Student: The target is the gamma subunit of dissimilatory sulfite reductase from Thermoproteus: MTSIKCPGEYRVGNATVSLDEWCFLRDPLSWNEEVAEWLAENLEGIRLTEAHWRVLRYLRSYWEKYGFCPPVKRLLMDLGVTFKDLYDLFPSGPADGACKIAGLPRPGGCV

The starting binder is a nanobody: QVQLVETGGGLVQPGGSLRLSCTASGYSISISFMNWVRQAPGKGLEWLSGINSVLDRIYYVDSVKGRFTISRDNAKNTLYLQMNSLQPDDTAVYFCARGVYIDDELVFDYWGQGTQVTVSS

Co-folded model of the target and the binder:
């Protein structure tokens, strides 16, 4: 884990990464794969494997269609994975791990 | 709209081999947990093997390890089960099914109609 401070702004390649006070990306449209790798390394201390990318691509597709990160039960059903599988990939879990690295708002919006 | 169709069943002598295929339509197997399940005459369902395409993980029940091999061809949207060293007690209807986890329990929400495998001398 690095000493990333939130809120804050960082340069990642040609993108400006603006993080809110919970370390979520403020603008989902500023996200790209280099930003995702930066978030994964600096916020979770992980390297993104192809399994991680399959989850992230699913999350981005879901958000493009519905406007939010999926509820965790939907994620598990759609991808055929367990809670344990998901935490093994993203140690901080579906919201603070997977959705955050996908550059998306926390699941459930106002909850 | 989602359809799973098994083929490749038939009659085979003990010690023989068969390869089952399961072609999916209306759904991509490349982001799913696909499974083979069988039902012997007068018996319940028995899970045999699964392949989770998101995790790149393959699973087998102990009784078929070393004899059965699950695989997939994502371009053909097709799941396979290579069955070797078949015995009479492998006689069953074989199904492919999509697995999902609900409250950490594996549940099968899409099923094929099955293909009959008969192992008899």
């Amino acid at each position: 884990m690095t000493s990333i401070k939130c809120p804050g702004e960082y340069r990642v390649g040609n993108a400006t990464v603006s993080l809110d006070e919970w370390c979520f990306l403020r603008d989902p449209l500023s996200w790209n794969e280099e930003v995702a790798e930066w978030l994964a390394e600096n916020l979770e201390g992980i390297r993104l494997t192809e399994a991680h990318w399959r989850v992230l691509r699913y999350l981005r597709s879901y958000w493009e269609k519905y406007g939010f990160c999926p509820p965790v039960k939907r994620l598990l059903m759609d991808l055929g994975v367990t809670f344990k599988d998901l935490y093994d990939l993203f140690p901080s879990g579906p919201a603070d791990g997977a959705c955050k690295i996908a550059g998306l708002p926390r699941p459930g919006g106002c909850v | 709209q989602v359809q799973l169709v098994e083929t490749g069943g038939g009659l085979v002598q003990p010690g023989g081999s068969l390869r089952l295929s399961c072609t999916a339509s209306g759904y991509s197997i490349s982001i799913s947990f696909m499974n083979w399940v069988r039902q012997a005459p007068g018996k319940g369902l028995e899970w045999l093997s699964g392949i989770n395409s998101v995790l790149d993980r393959i699973y087998y029940v102990d009784s078929v390890k070393g004899r059965f091999t699950i695989s997939r061809d994502n371009a053909k949207n097709t799941l396979y089960l290579q069955m070797n060293s078949l015995q009479p007690d492998d006689t069953a209807v074989y199904f492919c099914a999509r697995g999902v986890y609900i409250d950490d329990e594996l549940v099968f929400d899409y099923w094929g109609q099955g293909t009959q495998v008969t192992v008899s001398s």

Where do they meet?

Tutor: The site comprises the target's helical residues Ala51, Arg54, Val55, Tyr58, Arg74, Leu76 to Leu79, Asp85 and Leu89, plus its loop of Gly80, Val81 and Thr82. The nanobody reaches it with its binding loops, CDR1, CDR2 and CDR3. Numbering runs sequentially along each chain, without an antibody scheme. All structures and binding effects here are computed estimates that experiments would need to confirm.

Student: How does the binder swap Tyr101Asn affect the bound state?

Tutor: It is predicted to destabilise it. Tyr101, in CDR3, lies against target Gly80, Val81 and Thr82, whereas the asparagine design has no reliable pose. A small polar side chain probably cannot cover that loop. The starting design remains the incumbent, the best so far, on which each new design builds.

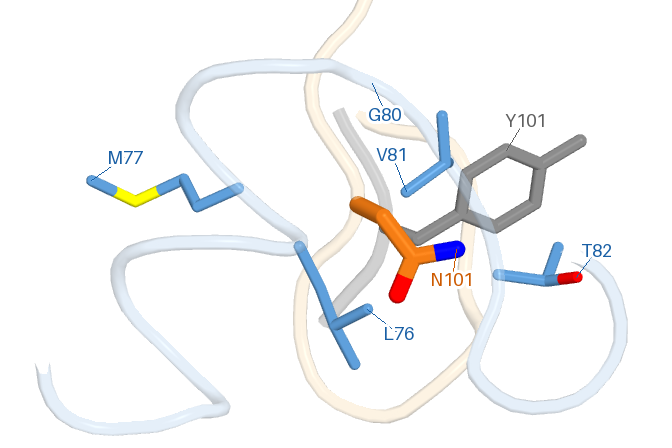
Tyr101Asn, with the old side chain gray, the new one orange, and target Leu76, Met77, Gly80, Val81 and Thr82 blue. Only one of the repeated predictions is pictured each time, with dashes for its possible hydrogen bonds; a bond that most other predictions lack is treated as absent in the text.

Student: Is Tyr101Ile worth synthesizing for tighter binding?

Tutor: No, it is predicted to bind worse, and its placement is also uncertain. Hydrophobicity alone seems insufficient, so the target loop may prefer tyrosine's broad ring. Tyr101 stays.

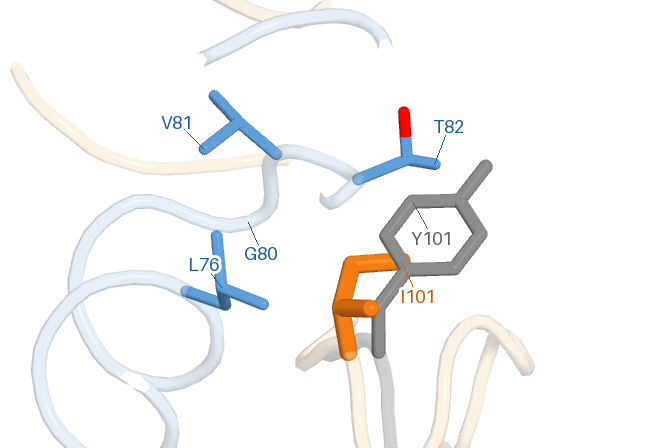
Tyr101Ile beside target Leu76, Gly80, Val81 and Thr82.

Student: Does Val100Phe make a better or a worse binder?

Tutor: A better one by prediction, and it becomes the incumbent. Both residues at this CDR3 position touch target Met77, whose flexible, sulfur-bearing side chain may suit an aromatic ring. Binder Arg98 also gains a salt bridge to target Asp78, although binder Tyr101 loses packing against target Gly80 and Val81, and binder Ile102 leaves Met77.

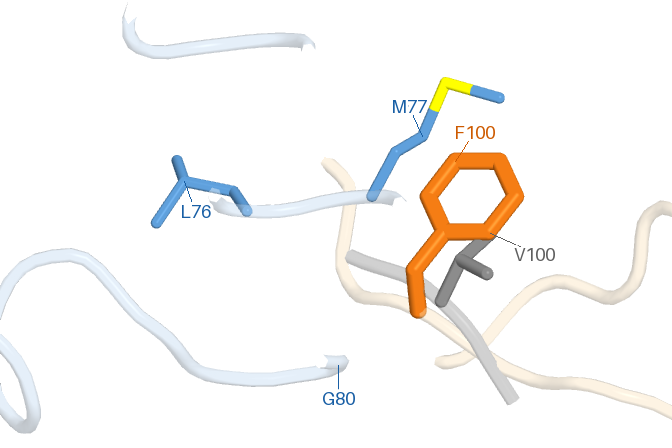
Val100Phe beside target Leu76, Met77 and Gly80.

Student: Is the Val54Gln version better than the incumbent?

Tutor: No, it is a far poorer binder in the predictions. Val54, in CDR2, nestles against target Leu79 and Val81 while its backbone hydrogen-bonds to target Arg54. Glutamine yields no dependable pose, plausibly because its amide is costly to bury among hydrophobic residues.

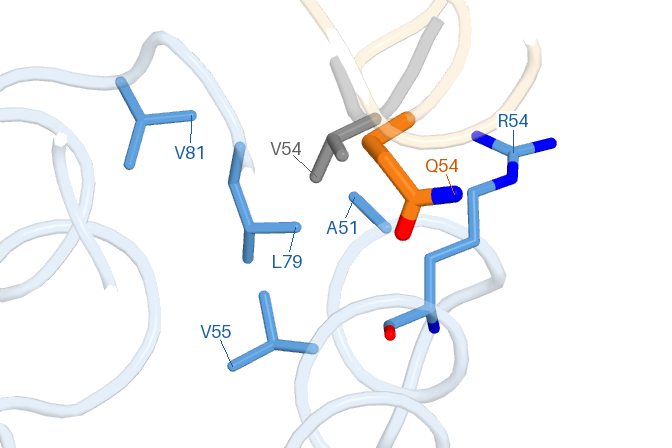
Val54Gln laid onto the earlier design's pose, with target Ala51, Arg54, Val55, Leu79 and Val81.

Student: What does Val54Ile do to the bound state?

Tutor: Its computed stability is about the same. Isoleucine preserves valine's contacts, as suits another branched hydrophobe, and adds packing against target Arg54, while binder Asp56 loses its salt bridge to that arginine. The incumbent keeps Val54.

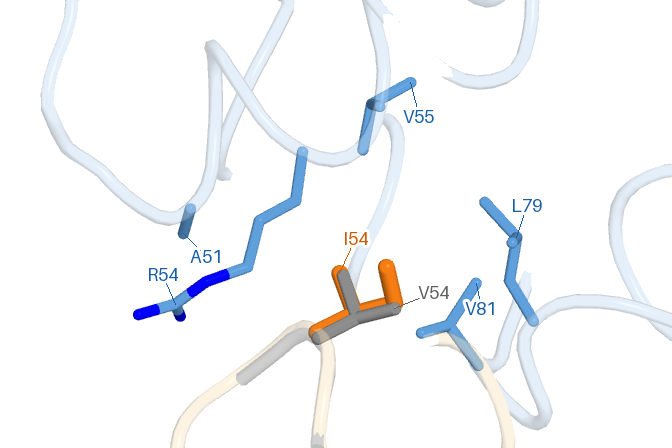
Val54Ile beside target Ala51, Arg54, Val55, Leu79 and Val81.

Student: Would Val54Glu together with Phe100Tyr be worth making?

Tutor: No, predicted binding is far worse. No trustworthy pose remains to show either residue's contacts. A charge beside target Leu79 and Val81 is a plausible cause, but tyrosine's hydroxyl near target Met77 could also matter, and this design cannot separate them.

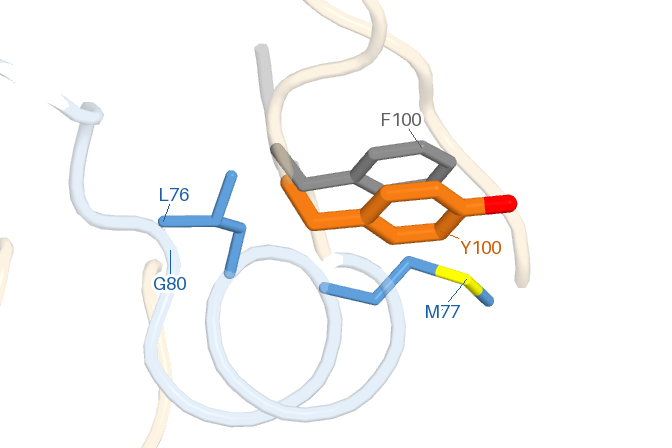
Phe100Tyr laid onto the earlier design's pose, with target Leu76, Met77 and Gly80.

Student: Is the binder better or worse with Phe100Asn?

Tutor: Far worse, as modelled. The ring that rests on target Met77 is gone, and the nanobody cannot be placed with confidence. A polar amide is probably a poor partner for methionine.

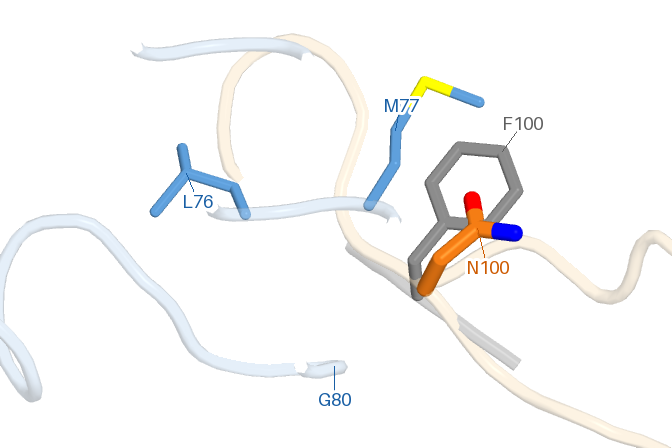
Phe100Asn beside target Leu76, Met77 and Gly80.

Student: Does Ser32Gly beat the incumbent?

Tutor: Yes, it is the better predicted binder and takes over. Serine and glycine at this CDR1 position both merely graze target Asp78 and Leu79, and binder Asp56 loses its salt bridge to target Arg54. The contacts do not explain the gain.

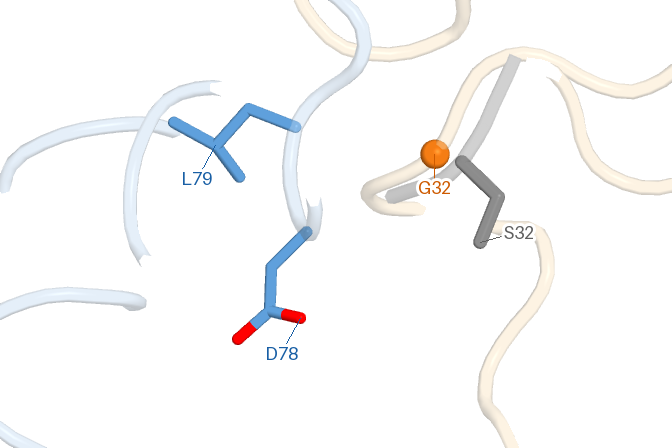
Ser32Gly beside target Asp78 and Leu79.

Student: How would you characterise the impact of Ser53Leu?

Tutor: The modelled bound state is about as stable as before. Ser53, in CDR2, hydrogen-bonds through its backbone to target Arg54, which leucine only brushes. The salt bridge from binder Asp56 to Arg54 returns, perhaps compensating. Ser53 stays.

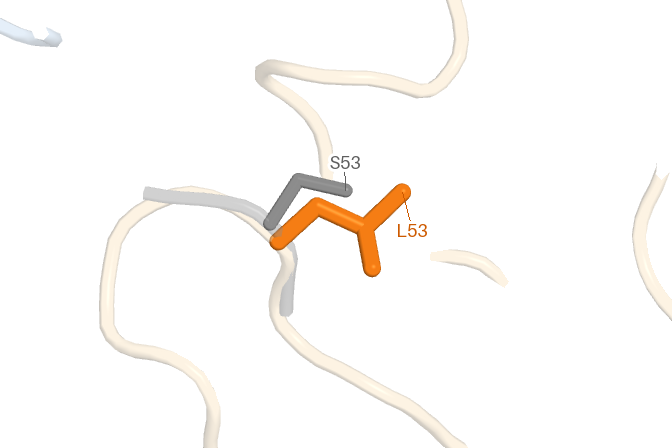
Ser53Leu, with no target residue close enough to be drawn.

Student: Is a design with Ser28Thr and Leu55Phe worth synthesizing?

Tutor: Likely yes: it is predicted to bind better, and both swaps carry forward. In CDR2, Leu55 contacts target Val81 and Asp85, and phenylalanine extends that reach to target Ala51 and Leu89. Binder Val54 also picks up Ala51, and binder Asp56 regains its bridge to target Arg54. Position 28, in CDR1, makes no lasting contact either way. Fuller hydrophobic packing is a plausible explanation, but neither swap is tested alone.

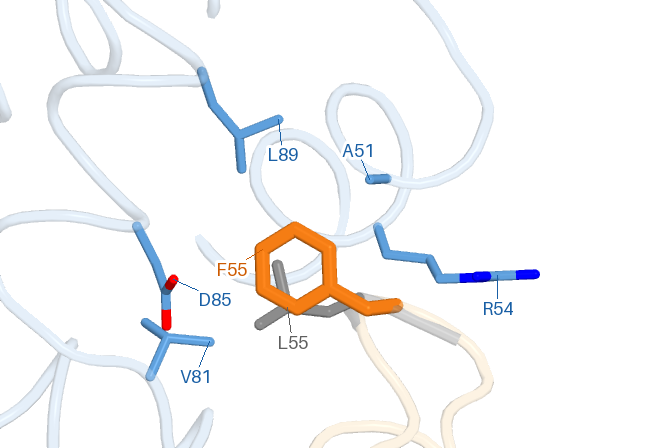
Leu55Phe beside target Ala51, Arg54, Val81, Asp85 and Leu89.

Student: Does Tyr110Asn improve or weaken the binder?

Tutor: It weakens predicted binding. Tyr110, in CDR3, only skims target Arg74, and asparagine has no consistent target contact, while binder Tyr101 regains target Val81. These small changes do not clearly account for the loss. Tyr110 is retained.

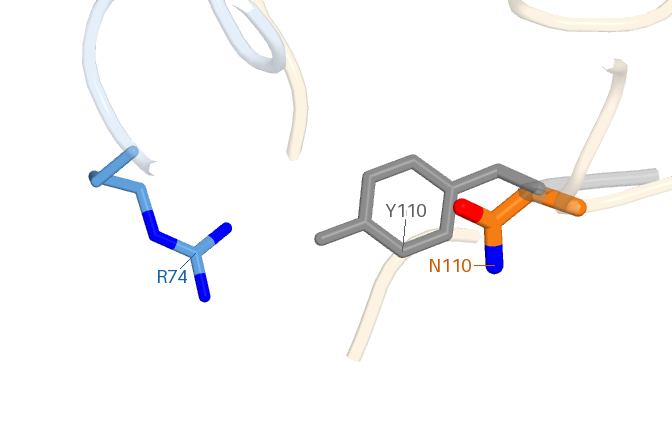
Tyr110Asn beside target Arg74.

Student: Is Asn52Leu a better binder than the incumbent?

Tutor: Yes, it is expected to bind better and becomes the incumbent. Asn52, in CDR2, hydrogen-bonds to the backbone of target Gly80, whereas leucine packs against that residue, and binder Phe33 and Tyr101 cease to. Glycine leaves its backbone exposed, so a nonpolar cover may be worth more than the hydrogen bond.

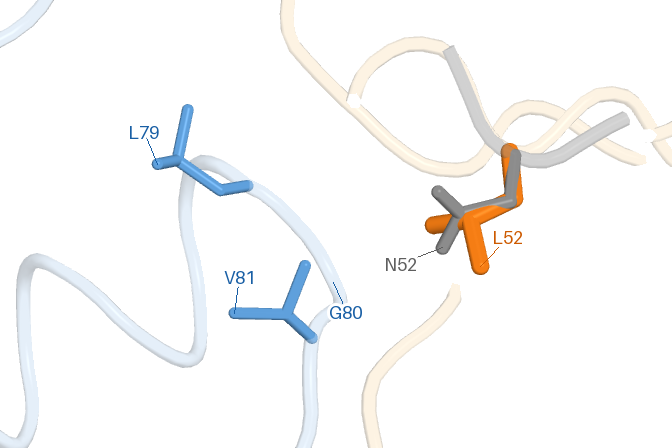
Asn52Leu beside target Leu79, Gly80 and Val81.

Student: What happens to the bound state with Arg98Thr?

Tutor: It is predicted to be greatly destabilised. Arg98, in CDR3, leans on target Met77 and forms a salt bridge with target Asp78, despite the positive target Arg74 nearby. Threonine gives no reliable pose, presumably lacking both the reach and the charge.

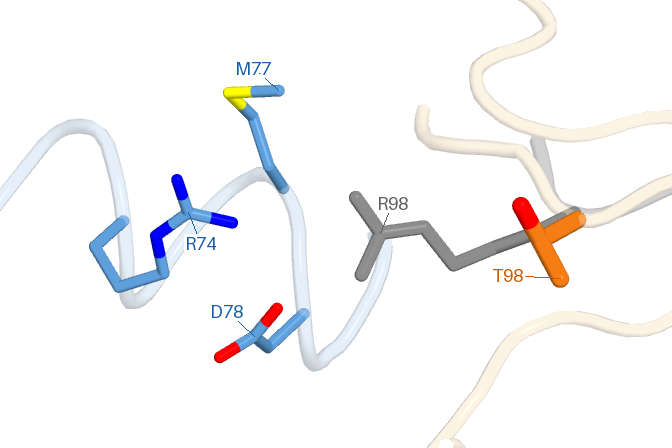
Arg98Thr laid onto the earlier design's pose, with target Arg74, Met77 and Asp78.

Student: Should I synthesize Phe33Tyr if I want tighter binding?

Tutor: Probably not, as computed binding looks unchanged. Either ring at this CDR1 position makes only glancing contact with target Leu79 and Gly80, so the hydroxyl seems to have little to do. Phe33 stays.

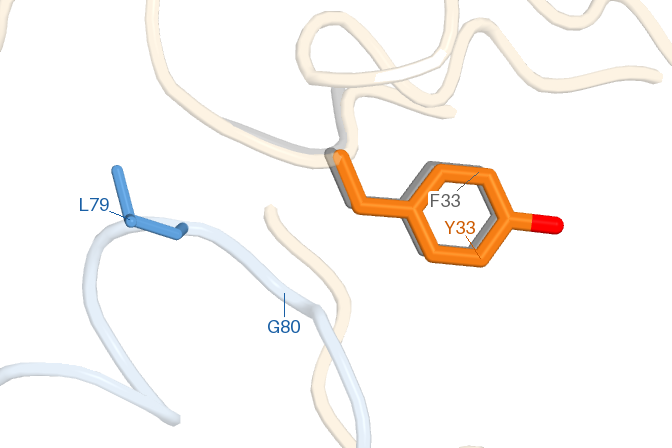
Phe33Tyr beside target Leu79 and Gly80.

Student: Does the reversal Phe100Val make a better or a worse binder?

Tutor: A far worse one, by prediction. Valine still touches target Met77, but binder Ile31 loses target Leu79 while binder Phe33 regains target Gly80. This agrees with the earlier preference for phenylalanine over valine, though the contacts hardly explain so large a drop.

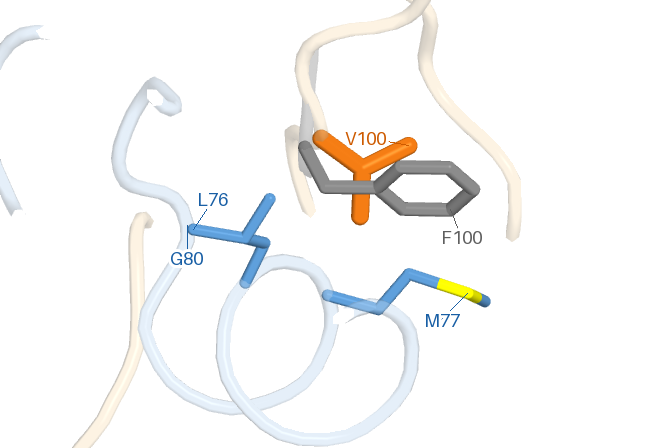
Phe100Val beside target Leu76, Met77 and Gly80.

Student: Does the Tyr27Ser version outdo the incumbent?

Tutor: No, it is expected to be a much poorer binder. Tyr27, in CDR1, hydrogen-bonds to the backbone of target Asp78. With serine the pose is uncertain, probably because its hydroxyl cannot reach as far.

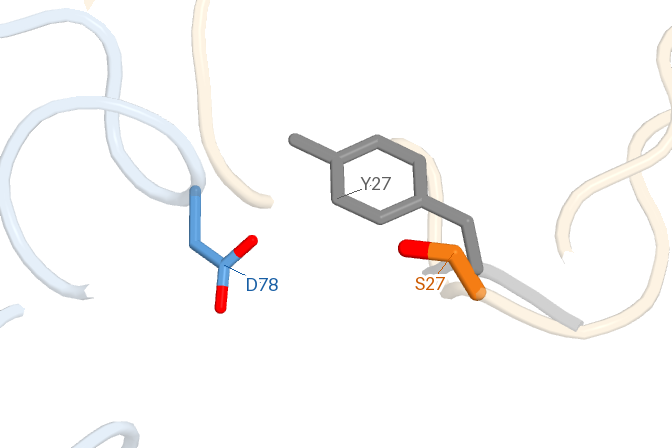
Tyr27Ser laid onto the earlier design's pose, with target Asp78.

Student: How does Phe100Ala affect the bound state?

Tutor: Its predicted stability is essentially unaltered, so Phe100 stays. Alanine still contacts target Met77, binder Tyr27 gains packing against target Asp78, and binder Tyr101 against target Gly80 and Val81. Size alone therefore cannot explain this position. Perhaps alanine lets other residues settle closer, while valine's branching near the backbone and asparagine's polarity interfere.

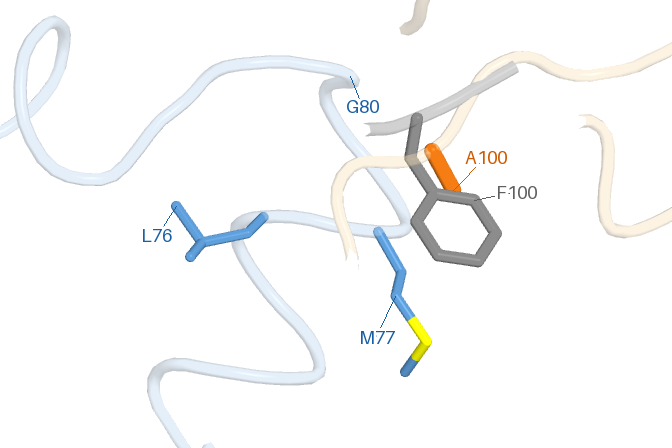
Phe100Ala beside target Leu76, Met77 and Gly80.

Student: Is Tyr27Arg worth making for tighter binding?

Tutor: No, it is predicted to bind far worse. Arginine might seem a natural partner for target Asp78, but tyrosine's hydrogen bond goes to that residue's backbone, and the arginine design has no convincing pose. Taken with serine, this suggests that a rigid ring holding the hydroxyl in place matters.

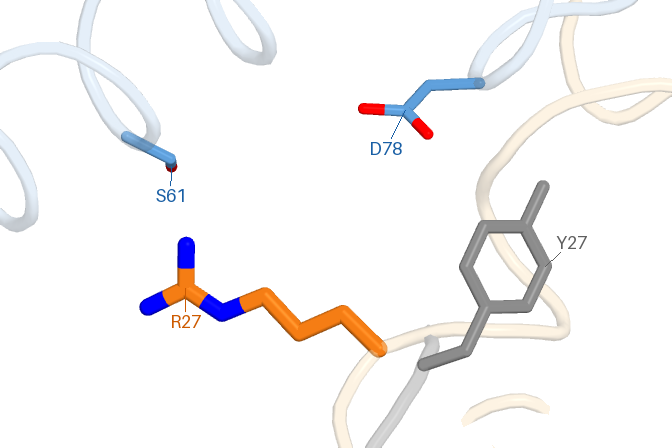
Tyr27Arg laid onto the earlier design's pose, with target Ser61 and Asp78.

Student: Which design comes out best overall?

Tutor: The one carrying Ser28Thr, Ser32Gly, Asn52Leu, Leu55Phe and Val100Phe: QVQLVETGGGLVQPGGSLRLSCTASGYTISIGFMNWVRQAPGKGLEWLSGILSVFDRIYYVDSVKGRFTISRDNAKNTLYLQMNSLQPDDTAVYFCARGFYIDDELVFDYWGQGTQVTVSS

It is predicted to bind far better than the start, with a confidently modelled interface.

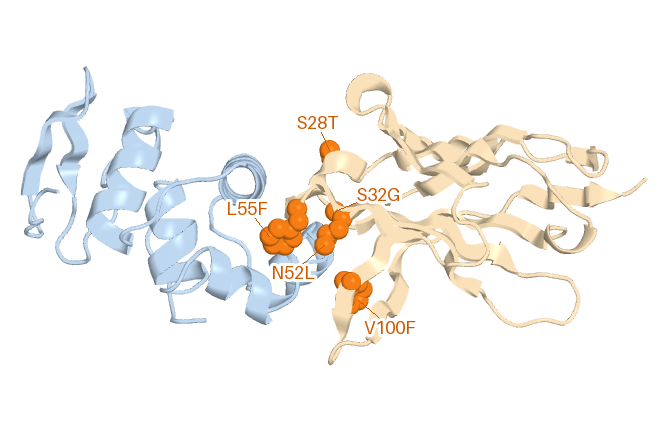
The whole final complex, with the target pale blue, the binder pale orange and side chains that differ from the start as orange spheres.

Student: What does this target want from a binder?

Tutor: The predictions favor hydrophobic side chains in CDR2: Leu52 over target Gly80, valine or isoleucine at 54 against target Leu79 and Val81, and Phe55 reaching target Ala51 and Leu89, though Phe55 is only assessed alongside binder Thr28. The backbone of binder Ser53 and Val54 holds target Arg54.

In CDR1, they favor Tyr27 bonding to the backbone of target Asp78, and Gly32 for unclear reasons, while binder Ile31 rests on target Tyr58 and Leu79. In CDR3, they favor Arg98 paired with target Asp78, phenylalanine or alanine at 100 on target Met77, and Tyr101 on target Thr82.

They argue against replacing binder Tyr27, Arg98, Tyr101 or Tyr110 with the residues tried, against glutamine and probably glutamate at 54, and against valine or asparagine at 100.